Side-chain recognition between a minibinder and an ASCH domain

A surface that mixes charged side chains, nonpolar patches and exposed backbone poses a difficult chemical problem: a partner must displace water from it while compensating the polar groups it covers. The site considered here, on an ASCH domain-containing protein from Planococcus, is such a surface, and its partner is a helical minibinder of 70 residues. All structures and binding effects described here are predicted by computation, and none is measured in a laboratory.

Target sequence: MEHKMKLYEEPFRAIQSGKKTVEIRLHDPKRRKLKENDTIEFTKLPSEDEKLLVKITKLCTYPTFREMFEDIPAEKFGIVDNNIEKRVESIHTLYSPAREQEWGSLAIEIELLFP

Starting binder sequence: QLTDAELVERMYEAASLASMDEDFEEEAEEEEKRLGNTALGRLRRRARIFRRVHRQHGKAGLLRYLRRRQ

Computed backbone of the complex, before any changes:
């Protein structure tokens, strides 16, 4: 199955260069439709003039983002930061603790599909 | 309560970790409406506005916008 998502330029470029191989989302109802071997077409925001095609190679769920950060190395997210507590605080500006507790977190491991 | 500068710092740190696409923005707007004029609702509205300014005008544009708010 093919999914369509949009990315800001920074994460788009990190995936494009191979620096970022894991994408992070809330494990909400829409994300629960993702399956291993599905494809994702990422469109770059704001221009929407560039696209990447990736395959989902692994899906990992966690009760919290903290547990995800403790399990997955920072370099897979395309970062070098070792401060997990700070990362949790920052991610909570996007996904509130209440939503995290309601749905949990999802790590989406991806592989670029080149021509 | 986070200052504008603190919120922007958190925003950039989060953007390096997680994607914020159209589905994210729709869900964030719906939660913002349900929260209304609460402290959390206002914070999330500030964050959404900052994301929009940054998307449209880049970092320099966001910094100019923040100066005018003060």
């Amino acid at each position: 199955m093919e999914h369509k998502m949009k990315l800001y330029e920074e994460p788009f470029r990190a995936i494009q260069s191979g620096k970022k191989t894991v994408e992070i989302r809330l494990h909400d109802p829409k994300r629960r439709k993702l399956k291993e071997n599905d494809t994702i077409e990422f469109t770059k925001l704001p221009s929407e003039d560039e696209k990447l095609l990736v395959k989902i190679t692994k899906l990992c769920t966690y009760p919290t983002f903290r547990e995800m950060f403790e399990d997955i190395p920072a370099e897979k997210f395309g970062i070098v930061d070792n401060n997990i507590e700070k990362r949790v605080e920052s991610i909570h500006t996007l996904y509130s603790p209440a939503r995290e507790q309601e749905w949990g977190s999802l790590a989406i491991e991806i592989e670029l599909l080149f021509p | 309560q986070l200052t504008d500068a603190e919120l922007v710092e958190r925003m950039y740190e989060a953007a390096s970790l997680a994607s914020m696409d159209e589905d994210f923005e729709e869900e964030a707007e719906e939660e913002e409406k349900r929260l209304g004029n609460t402290a959390l609702g206002r914070l999330r509205r500030r964050a959404r506005i900052f994301r929009r300014v940054h998307r449209q005008h880049g970092k320099a544009g966001l910094l100019r916008y923040l100066r005018r708010r003060q």

Each step makes one or more edits to the reference, the best binder so far, and is judged against it.

The first step is R51N, in the binder's third helix, where Arg51 only grazes target Tyr8 and Leu94. The modelled interaction gets much stronger, and the variant becomes the reference. Asn51 forms a hydrogen bond to the backbone of target Thr93, and binder Leu7 and Met11 settle against that same residue. The short amide probably suits this spot because it finds a polar partner that the arginine, in this setting, misses.

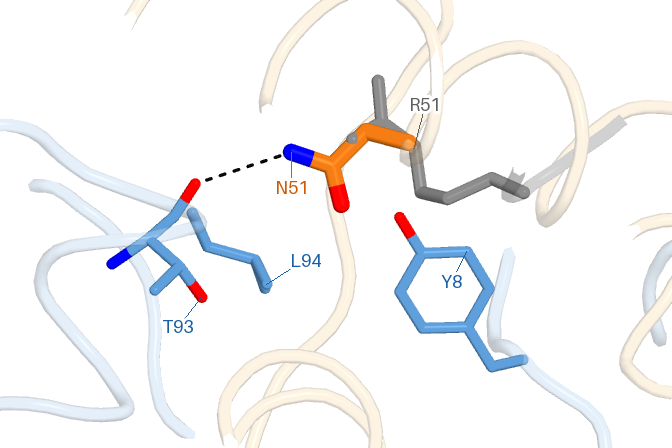
R51N beside target Tyr8, Thr93 and Leu94, with the old side chain gray, the new one orange and target residues blue. Each close-up shows one of several predicted models, with close polar atoms joined by dashes; the text goes by what most predictions agree on, which may be fewer bonds.

On the same helix, R44H replaces an arginine that hydrogen-bonds to the target backbone at His92 and Thr93 and rests against Ser96. The edit is predicted to be harmful and is not kept. His44 retains the His92 bond and lies against target Thr93, Leu94 and Ser96, but the bond to Thr93 disappears, and binder Leu7 and Met11 leave that residue. Accommodating the shorter ring may disturb the seating of the neighbouring helix.

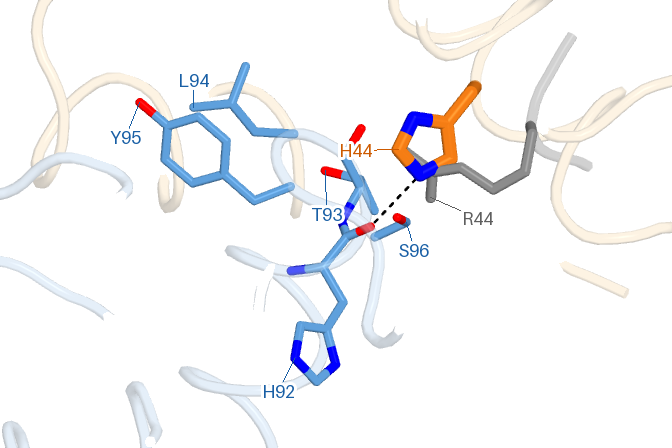
R44H with target residues His92 through Ser96.

R44K exchanges the same backbone-binding arginine for another positive side chain. The result is a much poorer predicted binder. Lys44 bonds to the backbone of target Leu94 instead, giving up His92, Thr93 and Ser96. Charge alone appears insufficient, perhaps because an amine cannot reproduce the planar spread of hydrogen-bond donors in arginine's guanidinium group.

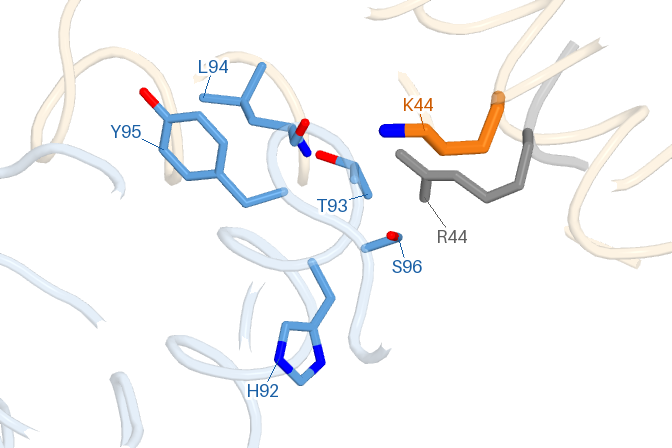
R44K beside the target segment from His92 to Ser96.

With R44W, a large aromatic ring takes the arginine's place beside target His92, Thr93 and Ser96. The modelled interaction gets much weaker, so Arg44 stays. Trp44 leans on Thr93 and Ser96 without bonding to the backbone. Of these replacements, only histidine preserves the His92 bond and it costs the least, which suggests that this bond matters more than bulk or charge.

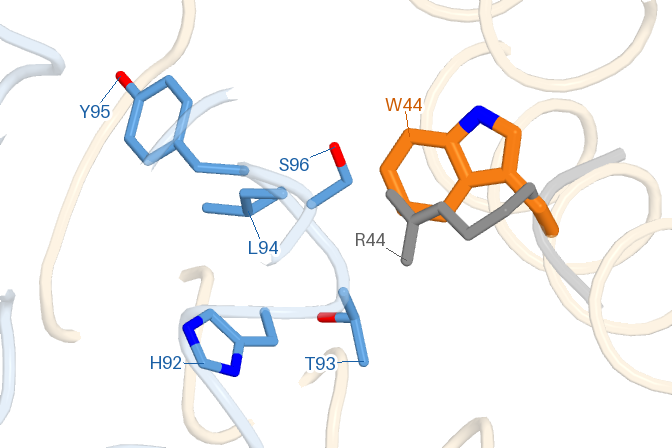
R44W with target His92, Thr93, Leu94, Tyr95 and Ser96.

The next step combines E9R, F24N, N51L and R55Y. In the reference, Glu9 pairs with target Lys86, Phe24 contacts target Tyr95 and Arg99, Asn51 bonds to target Thr93, and Arg55 lies against target Tyr8 and Leu45. The variant is expected to be a weaker binder and is set aside. Arg9 has no lasting partner, Asn24 and Leu51 merely brush the target, and Tyr55 keeps only Tyr8. The lost salt bridge, backbone bond and packing could each contribute, but their effects cannot be separated.

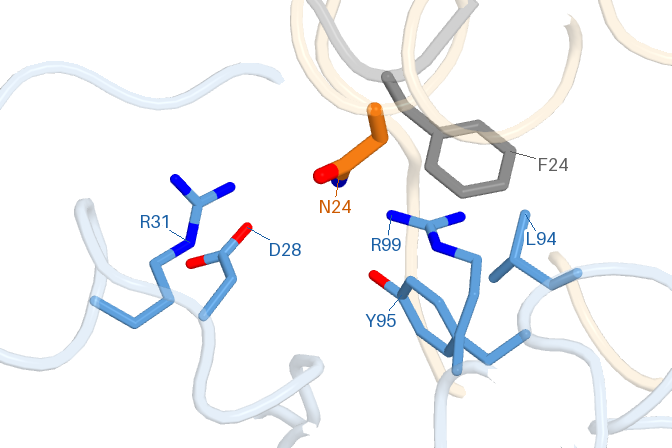
F24N with target Asp28, Arg31, Leu94, Tyr95 and Arg99.

In the first helix, R10V alters a residue that lies along target Glu89, Ser90 and Thr93 and forms a salt bridge with Glu89. The edit is predicted to be harmful. Val10 touches the same residues, and its backbone bonds to Ser90, but it cannot pair with the glutamate. That missing charge pair is the likely cost, and Arg10 is retained.

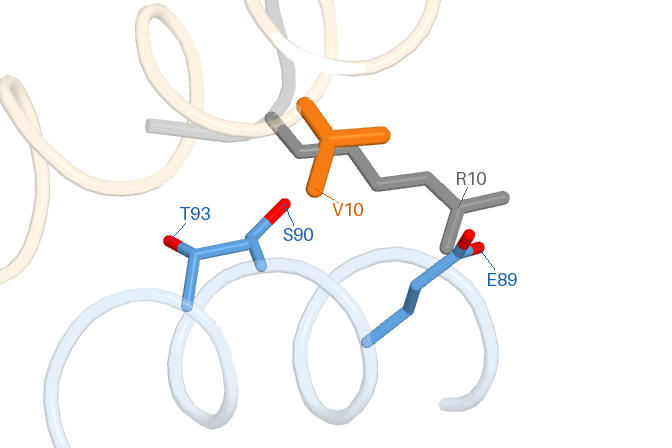
R10V beside target Glu89, Ser90 and Thr93.

A15E puts a carboxylate where the methyl group of Ala15 meets target Tyr8. This variant is a poorer predicted binder and is dropped. Glu15 still touches Tyr8, while packing is lost elsewhere, including that of binder Met20 on target Tyr95. A longer, strongly hydrated side chain may be harder to fit beside the aromatic ring.

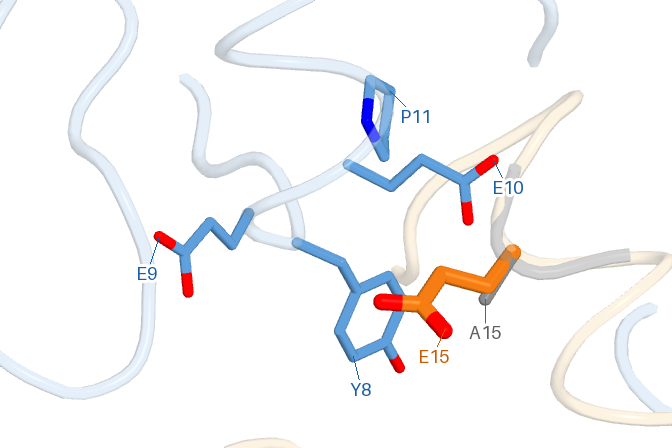
A15E with target Tyr8, Glu9, Glu10 and Pro11.

H57N changes a third-helix residue that makes only glancing contact with target Pro46. The modelled interaction gets weaker, and His57 stays. Asn57 is just as peripheral, although binder Met20 loses target Tyr95 and binder Asp21 loses its bond to the backbone of target Lys6. The local contacts do not explain the result.

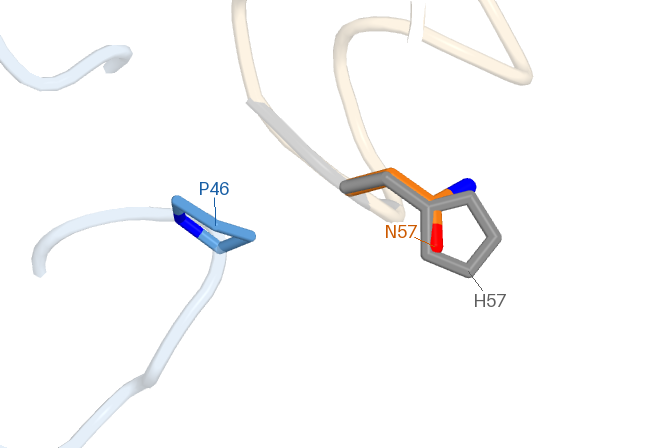
H57N beside target Pro46.

A14V, E31M, Q56M and K59I come together in one step. Ala14 nestles against target Ser90, Ile91 and Leu94, Glu31 hydrogen-bonds to target Ser96, Gln56 skims target Pro46, and Lys59 pairs with target Glu10. The combination is predicted to be very harmful and is discarded. The binder can no longer be placed reliably on the target, so new contacts cannot be described. Crowding at position 14 and the removal of polar partners are both plausible causes, and neither is tested alone.

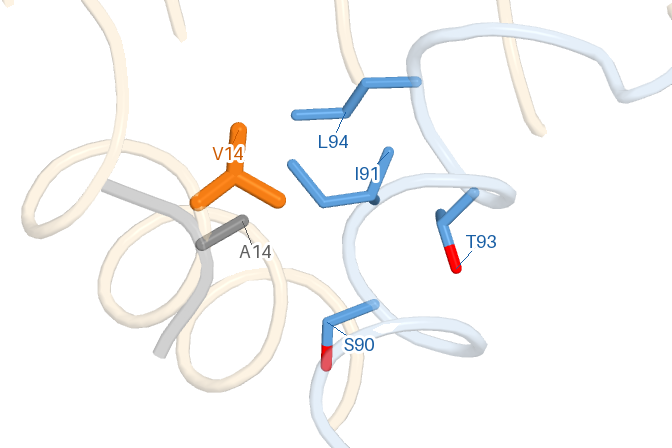
A14V with target Ser90, Ile91, Thr93 and Leu94.

M11L replaces a first-helix methionine that rests on target Thr93. The variant is a much better predicted binder and becomes the reference. Leu11 itself hardly reaches Thr93, so its direct contact does not account for the gain. Elsewhere, binder Leu17 reaches target Phe69 and the backbone of binder Met20 bonds to target Tyr8, while salt bridges to target Lys6 and Lys30 are lost. Leucine, which is less flexible than methionine, may act by changing how the binder's helices sit together.

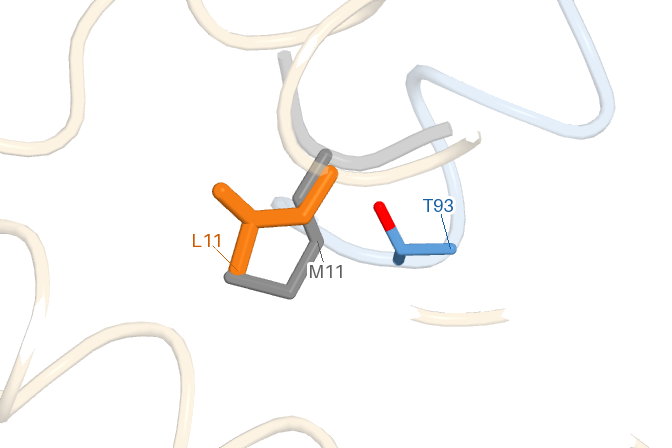
M11L beside target Thr93.

E9S removes the charge from Glu9, which in this reference is only just in touch with target Lys86. The edit is predicted to be harmless but brings no clear gain, so the reference is unchanged. Ser9 makes no persistent contact with the target. The position seems to lie at the rim, with little to lose in this arrangement.

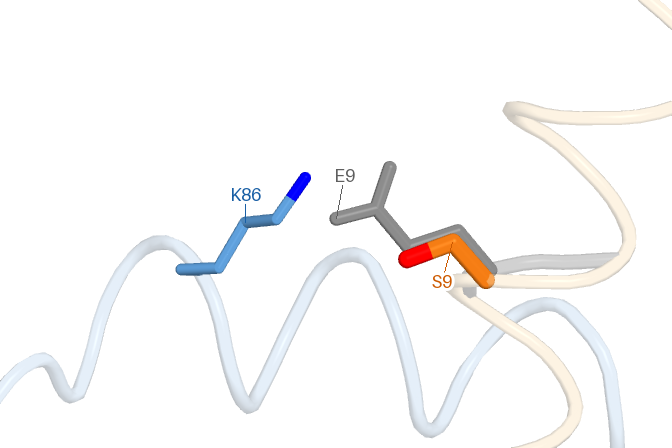
E9S beside target Lys86.

S19Q lies in the loop after the binder's first helix. Ser19 fits against target Leu7 and Tyr8, bonds to the backbone of Tyr8, and uses its own backbone to bond with target Arg25 and Tyr95. The variant is expected to be a weaker binder, and Ser19 is kept. Gln19 preserves most of these contacts and adds a bond to the backbone of target Lys6, but the Arg25 bond goes, as do backbone bonds from binder Leu17 and Met20. The longer side chain probably pushes the loop out of register.

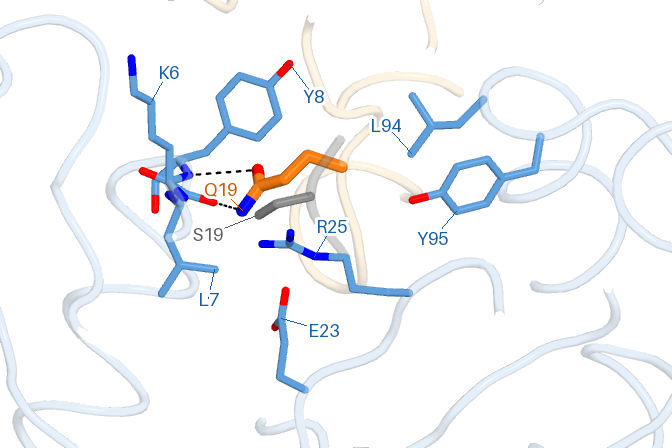
S19Q among target Lys6, Leu7, Tyr8, Arg25 and Tyr95.

Another step joins R10P, A18I, R44V and R55K. Beforehand, Arg10 pairs with target Glu89, Ala18 touches target Ile24, Arg44 bonds to the backbone of target His92, and Arg55 lies on target Tyr8. The result is a far poorer predicted binder and is not carried forward. No dependable bound arrangement emerges. Proline can distort a helix, isoleucine may crowd the loop, and a valine side chain cannot form hydrogen bonds. The earlier single edits make positions 10 and 44 reasonable suspects without settling the matter.

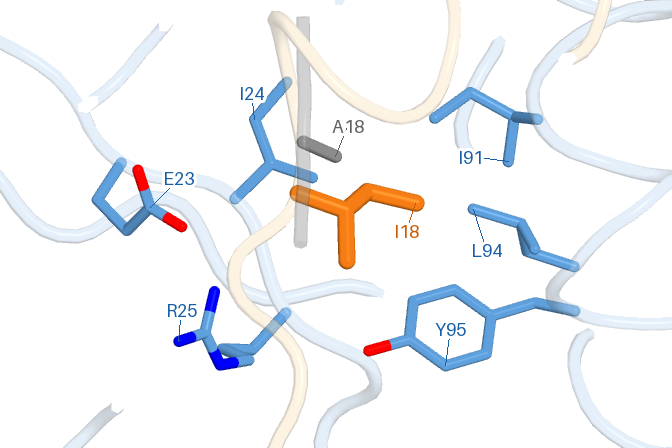
A18I with target Glu23, Ile24, Arg25, Ile91, Leu94 and Tyr95.

L17F enlarges a first-helix residue that sits in a mostly nonpolar pocket formed by target Ile24, Phe69, Phe77, Ile79 and Arg87, with its backbone bonded to target Lys20. The modelled interaction gets stronger, and Phe17 enters the reference. The ring keeps these contacts except Phe77, and salt bridges form from binder Glu22 and Asp23 to target Lys6 and Arg31, respectively. A broad aromatic face may fill the pocket better, although the adjustments elsewhere could also contribute.

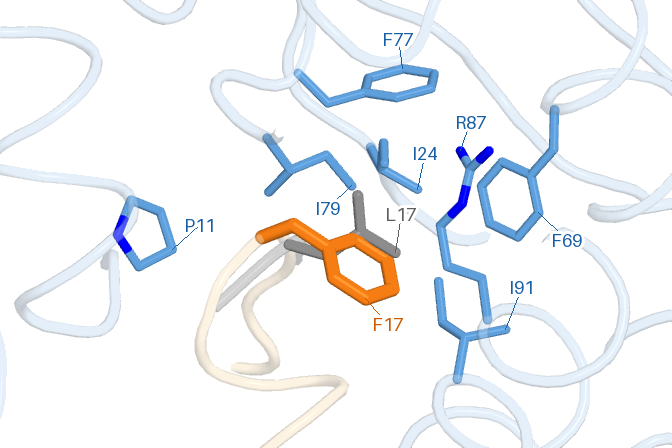
L17F among target Ile24, Phe69, Phe77, Ile79, Arg87 and Ile91.

N51R returns arginine to the position where Asn51 bonds to the backbone of target Thr93. The edit is predicted to be very harmful, and the reference stands. Arg51 makes only marginal contact with target Tyr8, Thr93 and Leu94, and binder Ser19 and Met20 lose contacts with Tyr8. As in the first step, an arginine that misses the Thr93 backbone appears to be a poor substitute for an amide that reaches it.

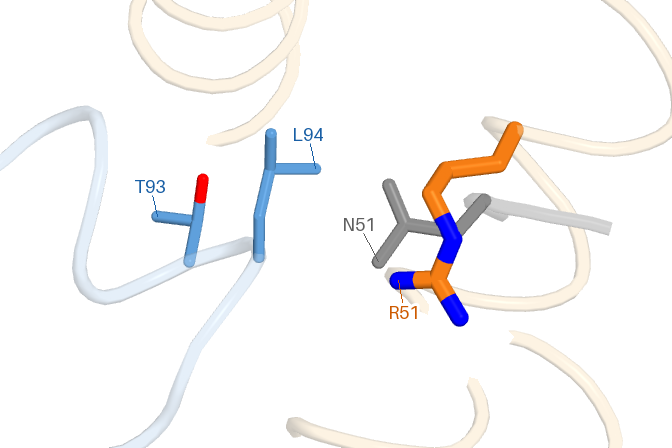
N51R beside target Thr93 and Leu94.

The next step combines F24E, A47I, N51R and Q56R. Phe24, in the second helix, lies against target Leu26, Asp28, Arg31 and Tyr95. Asn51 holds its bond to target Thr93, while Ala47 and Gln56 scarcely reach target Thr93 and Pro46, respectively. Together the edits are predicted to be helpful, and the variant becomes the reference.

Glu24 forms salt bridges with target Arg25 and Arg31 and a hydrogen bond with Tyr95, despite the like charge of Asp28 nearby. Ile47 presses against Thr93, while Arg56 remains at the fringe. Arg51 now bonds to the Thr93 backbone and lies against target Leu94. Its altered surroundings may let it make the bond it misses when introduced alone, but no single edit can be given the credit.

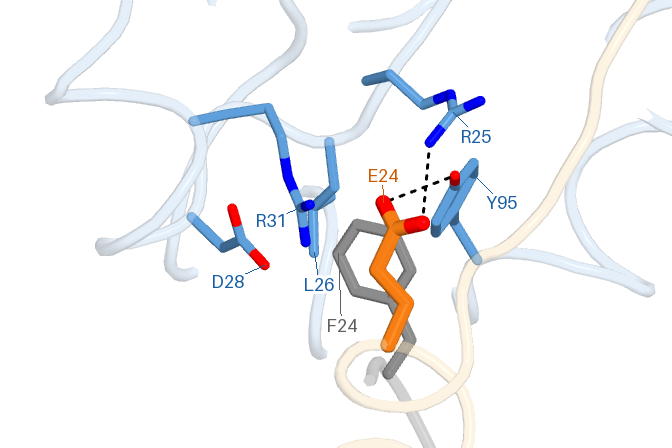
F24E with target Arg25, Leu26, Asp28, Arg31 and Tyr95.

This variant is the best of the series and is expected to be a much stronger binder than the start, with a confidently modelled interface. It differs from the start by M11L, L17F, F24E, A47I and Q56R, position 51 having returned to arginine.

Final binder sequence: QLTDAELVERLYEAASFASMDEDEEEEAEEEEKRLGNTALGRLRRRIRIFRRVHRRHGKAGLLRYLRRRQ

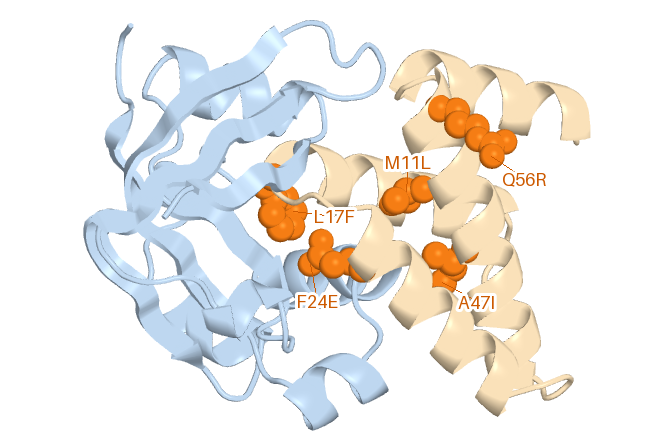
The whole final complex, with the target pale blue, the binder pale orange and side chains that differ from the start as orange spheres.

For this target, the predictions favor a nonpolar anchor supported by well-placed hydrogen bonds to the target backbone. Phenylalanine is preferred to leucine at binder position 17, against target Ile24, Ile79 and Ile91, and leucine to methionine at position 11. Binder Ser19 and Arg44 bond to the backbone of target Tyr8 and His92, respectively. Position 51 does best when it reaches the backbone of target Thr93, as asparagine does, and as arginine does only in the variant that also carries Glu24, Ile47 and Arg56. Complementary charges surround these contacts, with binder Arg10 facing target Glu89 and an acidic run from binder Asp21 to Glu24 facing target Lys6, Arg25, Lys30 and Arg31.

The predictions tolerate serine at binder position 9. They disfavor replacing Arg10 or Arg44, lengthening Ala15 to glutamate or Ser19 to glutamine, and, for unclear reasons, placing asparagine at position 57. Branched side chains in place of binder Ala14 or Ala18 also warrant caution, although the evidence against them comes only from combined edits.